Let's begin with our starting design, a nanobody of 123 residues, and its target, an acylphosphatase from an unclassified Candidatus Omnitrophota bacterium.

Target sequence: MRCLHIYFSGRVQGVGFRYTSRYLASKYNLSGWVKNLPDGRVELLIQGEEKVIEDFLRDLNEEFKGYIMDTQIENVSIDKSLNGFYIKF

Starting design: QVQLVESGGGLVQAGGSLRLSCAASGRTSELRYTAWFRQAPGKEREFVAAVSSDGSTYYADSVKGRFTISRDNAKNTVFLQMNSLKPEDTAVYYCAAKKLILRSTTPENYQYWGQGTQVTVSS

Predicted complex (target, then binder):
Amino acid sequence: MRCLHIYFSGRVQGVGFRYTSRYLASKYNLSGWVKNLPDGRVELLIQGEEKVIEDFLRDLNEEFKGYIMDTQIENVSIDKSLNGFYIKF
Amino acid sequence: QVQLVESGGGLVQAGGSLRLSCAASGRTSELRYTAWFRQAPGKEREFVAAVSSDGSTYYADSVKGRFTISRDNAKNTVFLQMNSLKPEDTAVYYCAAKKLILRSTTPENYQYWGQGTQVTVSS
């Protein structure tokens, strides 16, 4: 069980990134949220088993290959209050 | 688990070329990106170039058109061909590798590092 806090840079807003993240996270039964930032980045919190998170990230990266220019990734503490995955405004 | 060893650094005159090698050993099948970073005295490590396990490449703007990153999967080796070298390319060059497939130019996102090889470009 891990929790990753990720910032995506590039052409990541207005391209369906948040909705695809929710779809994939639901498919893999992962918890967390995704949010557009005012600076044009997308912020993602994703929690679950490490292998499952890797599968989620693989699919997300493939869907937006060429759009994601850079990522910043941080391991953070598990948040047991997270339930499901949602788009955060 | 993964060890990275750089080689090929040295002294070269401006306009010259060098080829750096990064040999990986250990559990290399899980690596998704291998990158070169460089660090000049008194400066932070800066991204130079990266190659993914699928062969996709990415370059810092300052080296595009002059540097080429490539990999030889049979030898678990990544190369950096540096052409048209400038004095500002003088730095210690580090090979780094990571398991996550997401592209990153941030040193903190790389788990494995070599010891570095000095490149000095004289004017």

Residues are numbered sequentially along each chain, without an antibody numbering scheme. Every structure and change in binding we discuss is computed, and none is measured.

The nanobody sits mainly on its CDR3 loop, which lies along the target strand running from M69 to I73. Binder R103 pairs backbone to backbone with target T71, while binder S104, T105 and N109 hydrogen-bond to target T71, D70 and I73, respectively. Binder L100, I101 and L102 pack against the target's strands and a neighboring helix. Over in CDR2, binder D54 forms a salt bridge with target K65.

Each step edits the best design so far, which we'll call the baseline.

## Step 1: S56D and Q111E

Predicted engagement of the target by the S56D, Q111E variant intensifies. In CDR2, binder S56 only grazes target K65, and D56 has no steady contact. Position 111, in CDR3, has none before or after. Added negative charge might suit the nearby lysine, but the contacts don't explain the gain, and we can't credit either edit alone. Both go into the baseline.

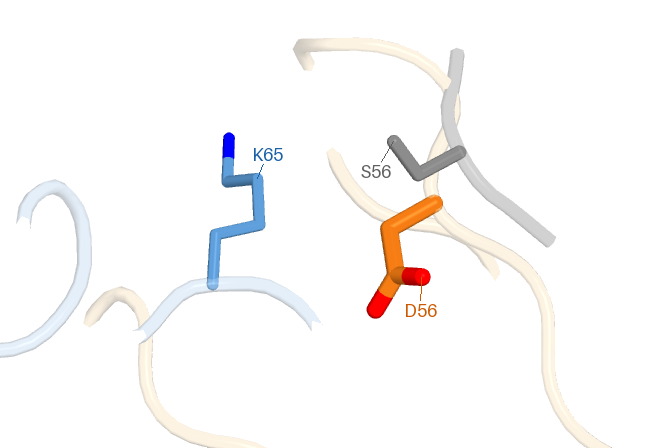
S56D beside target K65, with the old side chain in gray, the new one in orange and target residues in blue. Here and below, any dashes link polar atoms that lie close in one sampled model; only those that persist from model to model count as bonds in the text.

## Step 2: L102F and R103E

When L102F and R103E are introduced into the baseline, predicted binding is greatly weakened. Binder L102 packs among target I6, L57, N61, T71 and I73, a largely hydrophobic pocket between helix and strands. Binder R103 rests on target M69. The variant has no reliable placement on the target, so we have no new contacts to read. The ring may crowd the pocket, or the glutamate may be repelled by target D70; this pair can't tell us which.

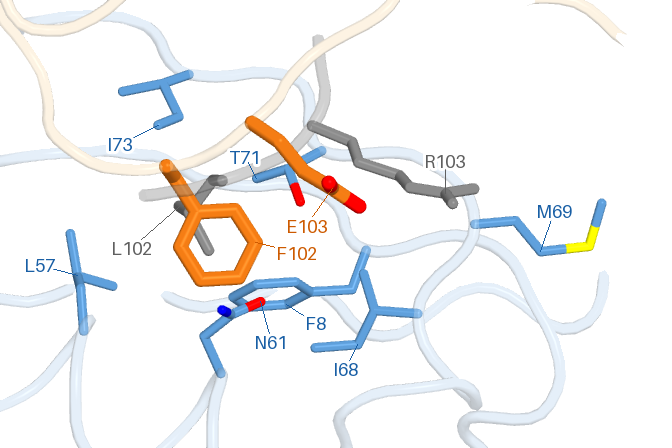
L102F and R103E with target F8, L57, N61, I68, M69, T71 and I73.

## Step 3: S104Y

S104Y likely makes the nanobody a far looser binder than the baseline. Here the serine, in CDR3, makes only light contact with target D70 and T71, which might suggest room to grow. Yet with tyrosine, the complex can't be modelled with confidence. Perhaps a ring is too bulky so close to the paired backbones.

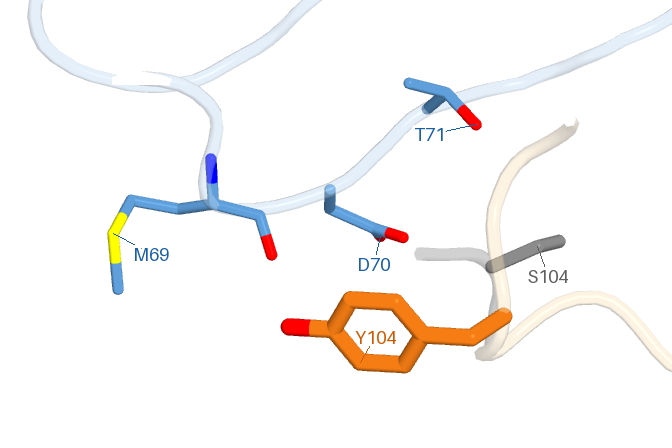
S104Y laid onto the earlier design's pose, near target M69, D70 and T71.

## Step 4: S104G

The interaction made by the S104G variant is predicted to lose much of its strength against the baseline. Again no dependable pose emerges, and this time bulk can't be the reason. Glycine removes the hydroxyl, which bonds to the backbone of target T71 in the starting design, and adds flexibility. Taking both steps together, we can infer that serine's small, polar side chain helps hold the loop in shape.

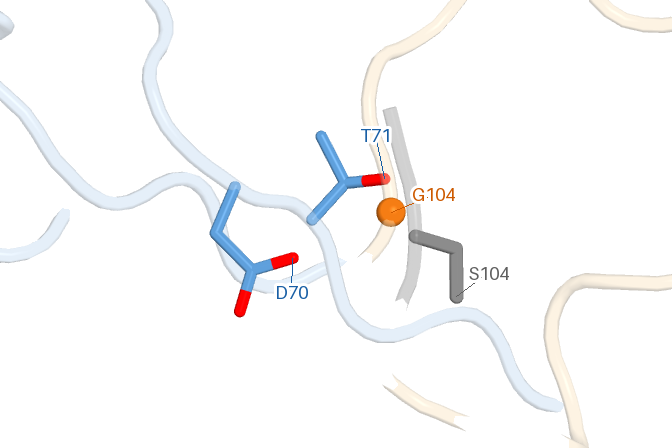
S104G next to target D70 and T71.

## Step 5: N109D

Upon N109D, the complex is expected to form far less readily. Binder N109, in CDR3, rests against target I73 and hydrogen-bonds to its backbone. With aspartate, the binder's position becomes uncertain. The two side chains are almost the same shape, but aspartate has no amide to donate a hydrogen bond and puts a charge beside a hydrophobic residue. Either could account for the loss.

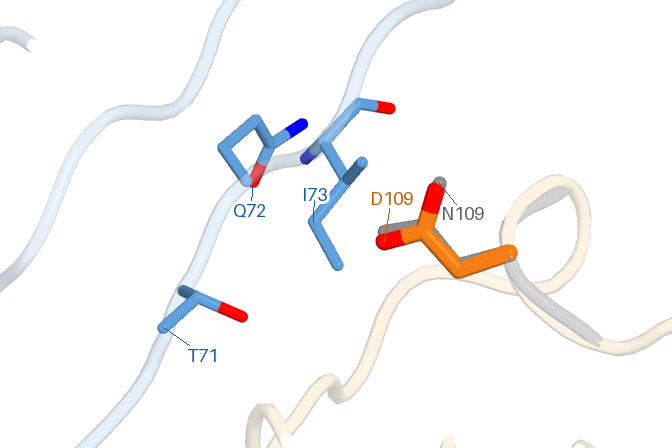
N109D laid onto the earlier design's pose, near target T71, Q72 and I73.

## Step 6: D54Y and L102F

Computed engagement by the D54Y, L102F variant wanes sharply. In this baseline, binder D54 just brushes target K65, while binder L102 occupies its pocket. With rings at both positions, no trustworthy pose is found. L102F is shared with step 2, so suspicion falls on it, though it has had a partner both times.

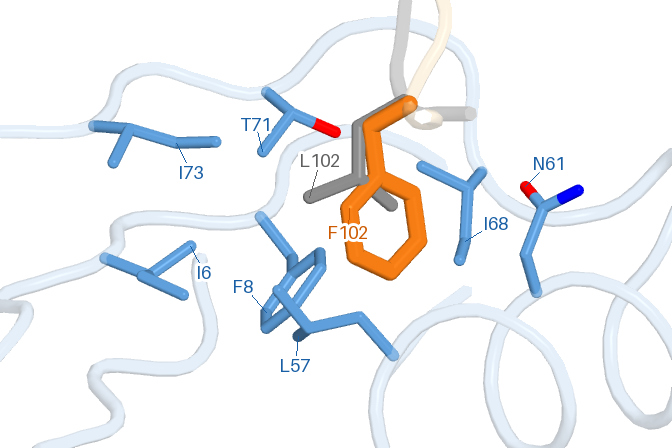
L102F among target I6, F8, L57, N61, I68, T71 and I73.

## Step 7: L102K and T105Q

With L102K and T105Q in the baseline, modelled binding is severely weakened. Binder T105 hydrogen-bonds to target D70 through both backbone and side chain, and the variant offers no credible pose to compare. Lysine would bring a charge into leucine's greasy pocket, and the longer glutamine may overshoot D70. Both explanations are plausible, and we can't separate them.

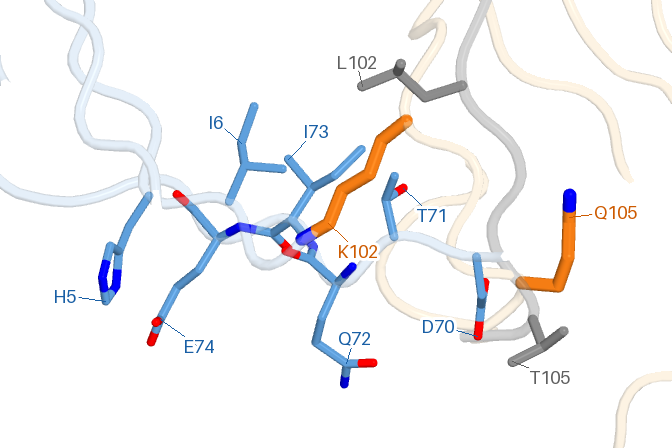
L102K and T105Q laid onto the earlier design's pose, near target I6, D70, T71, Q72 and I73.

## Step 8: L102F

L102F on its own likely gives a much looser binder than the baseline. Leucine's fit against target I6, L57, N61, T71 and I73 gives way to an unresolved pose. Phenylalanine is hydrophobic too, so the pocket seems to select for size and shape. This edit is enough to explain steps 2 and 6, which therefore say little about R103E or D54Y.

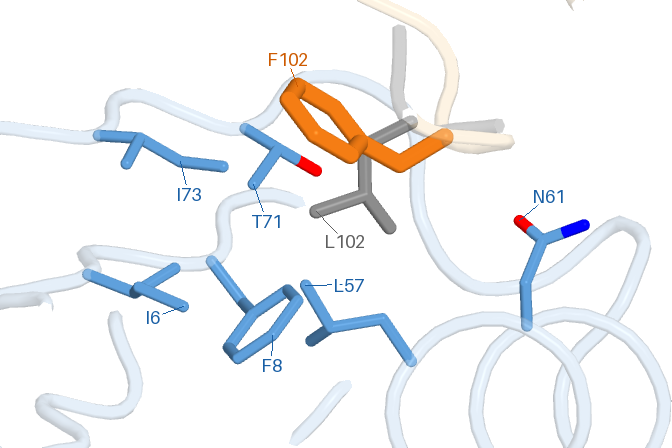
L102F surrounded by target I6, F8, L57, N61, T71 and I73.

## Step 9: L31I and R103L

The interaction made by the L31I, R103L variant gains predicted strength over the baseline. Position 31, in CDR1, stays off the target. Binder L103 keeps what arginine had, the packing on target M69 and the backbone bonds to target T71. Elsewhere, binder D56 gains a salt bridge with target K65. Leucine may be a more natural neighbor for methionine, but neither edit is isolated. We carry both forward.

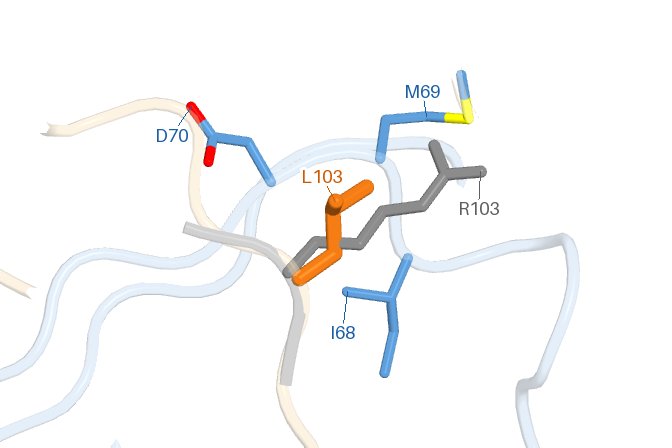
R103L beside target I68, M69 and D70.

## Step 10: L103I

Upon L103I, the complex is predicted to form more readily. The isoleucine keeps the contacts with target M69 and T71, and also reaches target I68. It branches closer to the backbone than leucine and tends to favor strand conformations, so both packing and backbone pairing may benefit. I103 joins the baseline.

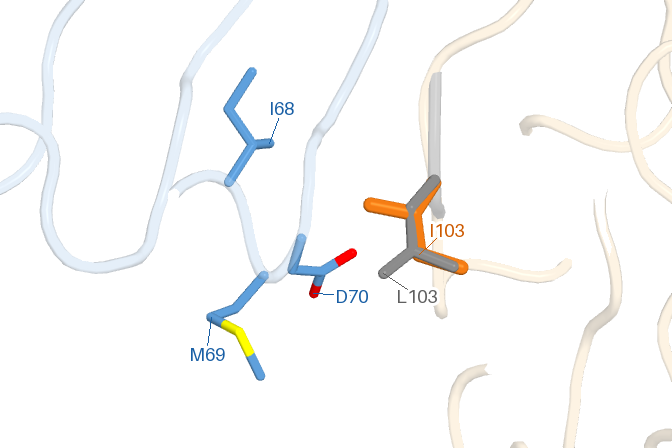
L103I beside target I68, M69 and D70.

## Step 11: Y58Q and L100F

Predicted engagement by the Y58Q, L100F variant falls steeply. In CDR2, binder Y58 only skims target I68 and M69, whereas Q58 hydrogen-bonds to the M69 backbone. Binder L100 packs against target L57 and I73; F100 keeps L57 and adds L4 and E54, but leaves I73. Binder I103 also loses touch with target M69. So new contacts need not mean a better design. The ring may shift the loop, though either edit could be responsible.

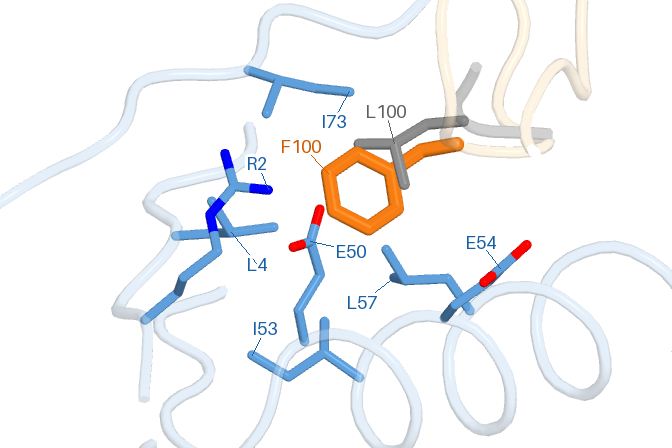
L100F with target R2, L4, E50, I53, E54, L57 and I73.

## Step 12: T106F

When T106F is introduced into the baseline, computed binding improves. The threonine, in CDR3, hardly reaches target T71 and Q72, while phenylalanine lies across D70, T71 and Q72. Those residues are polar, but their carbon atoms can support a flat ring, and the added coverage probably drives the gain. Binder I103 gives up its contact with target M69 here too, so that loss alone is unlikely to explain step 11. We keep F106.

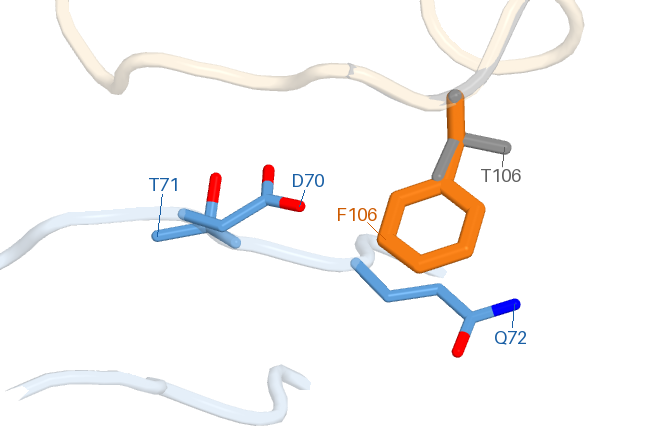
T106F against target D70, T71 and Q72.

## Step 13: L102Y and I103Y

L102Y with I103Y likely leaves the binder far looser than the baseline. We start with binder L102 in its pocket and I103 against target I68, and end without a convincing pose. Tyrosine is larger still than the phenylalanine of step 8, so crowding at 102 could suffice. The effect of I103Y itself remains unknown.

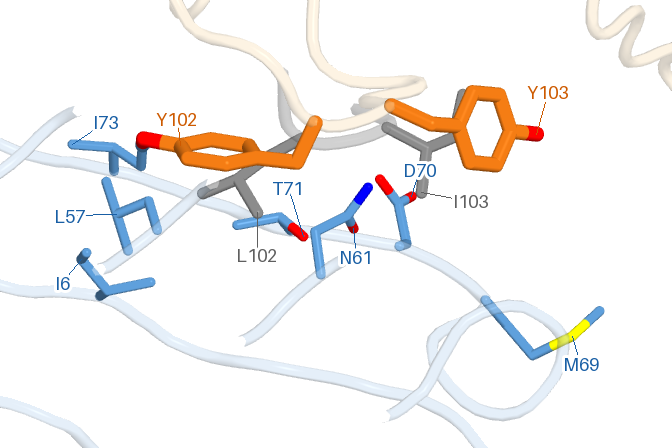
L102Y and I103Y with target I6, L57, N61, M69, D70, T71 and I73.

## Step 14: L102M and S104R

The L102M, S104R variant's interaction is expected to be much weaker than the baseline's. Binder S104 now hydrogen-bonds to the backbone of target T71, and L102 holds its usual place. After the edits, the binder can't be placed reliably. Methionine is a mild substitute for leucine, while arginine is a drastic one for serine. Steps 3 and 4 make S104R a suspect, but they don't clear L102M.

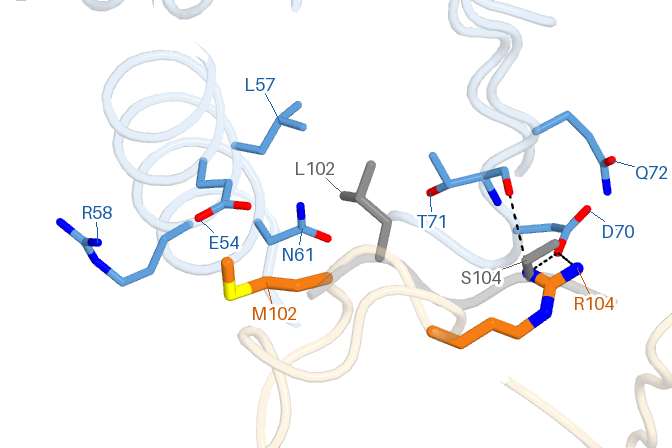
L102M and S104R with target L57, R58, N61, D70, T71 and Q72.

## Step 15: F106L

Upon F106L, the modelled complex forms less readily. Where the binder's phenylalanine covers target D70, T71 and Q72, leucine reaches only Q72. As with threonine, a smaller side chain covers less of the strand, which suggests that the ring's breadth matters beyond its hydrophobicity. F106 stays.

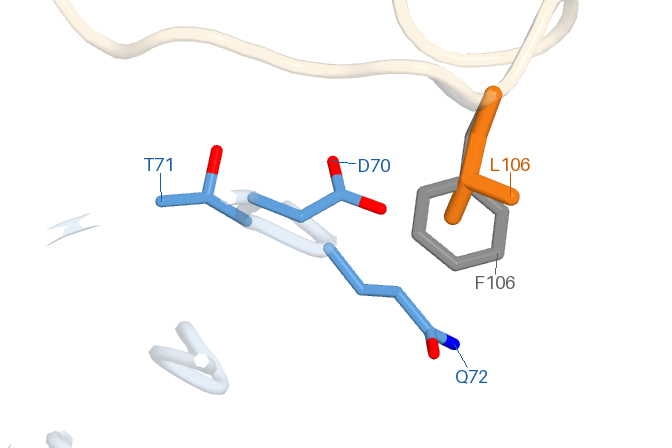
F106L against target D70, T71 and Q72.

## Step 16: I103N

Computed engagement by the I103N variant wanes dramatically. Asparagine preserves the backbone bonds to target T71 and adds a hydrogen bond to the backbone of target M69, but it loses the packing on target I68. Arginine, leucine and isoleucine all offer nonpolar surface to this patch, and one polar bond apparently can't replace it. The baseline is unchanged.

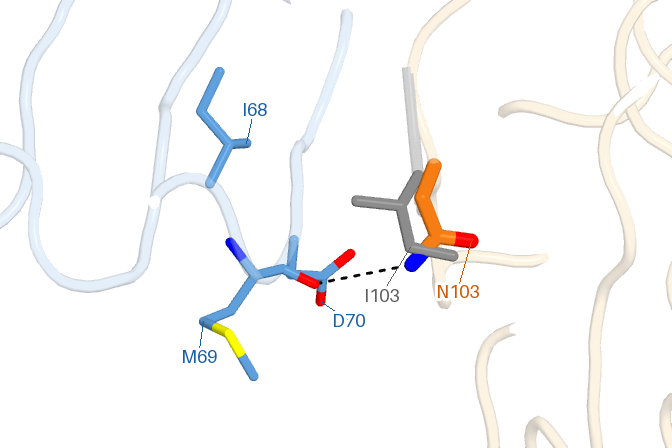
I103N beside target I68, M69 and D70.

## What this target wants

The best design overall comes from step 12. It carries L31I, S56D, R103I, T106F and Q111E, and is predicted to bind far better than the start, with a confidently modelled interface.

Final design: QVQLVESGGGLVQAGGSLRLSCAASGRTSEIRYTAWFRQAPGKEREFVAAVSSDGDTYYADSVKGRFTISRDNAKNTVFLQMNSLKPEDTAVYYCAAKKLILISTFPENYEYWGQGTQVTVSS

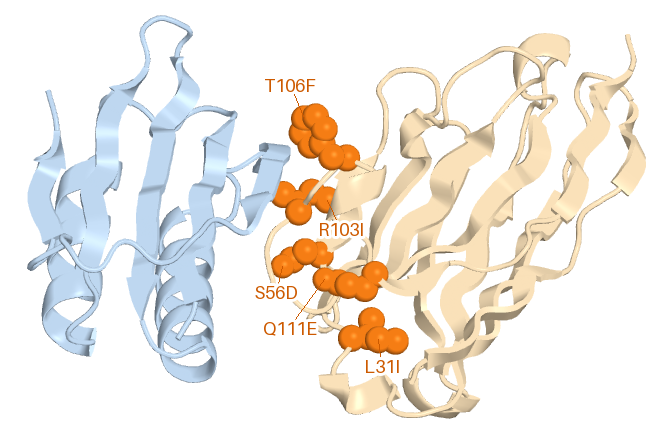
The final complex, with the target in pale blue, the binder in pale orange and side chains that differ from the start as orange spheres.

The predictions favor a CDR3 that pairs its backbone with target T71 and fits closely along that strand. They favor leucine at binder 102, between the target's helix and strands, isoleucine at 103 against target I68, and a broad phenylalanine at 106 over target D70 to Q72. They also favor keeping binder S104 and N109, which bond to the backbone of target T71 and I73.

Other positions rest on thinner evidence. Binder L100 and I101 provide hydrophobic packing on the target's helix, T105 bonds to target D70, and D56 pairs with target K65, but none is tested alone. Binder D54 ends up near the like charge of target E62, a possible liability.

The predictions argue against phenylalanine at binder 102, and probably other large or charged residues there. They also disfavor tyrosine or glycine at 104, asparagine at 103, aspartate at 109 and shrinking the ring at 106. Extra bulk appears to pay on the open face of the target's strand, while the pocket beside it seems already well filled by leucine.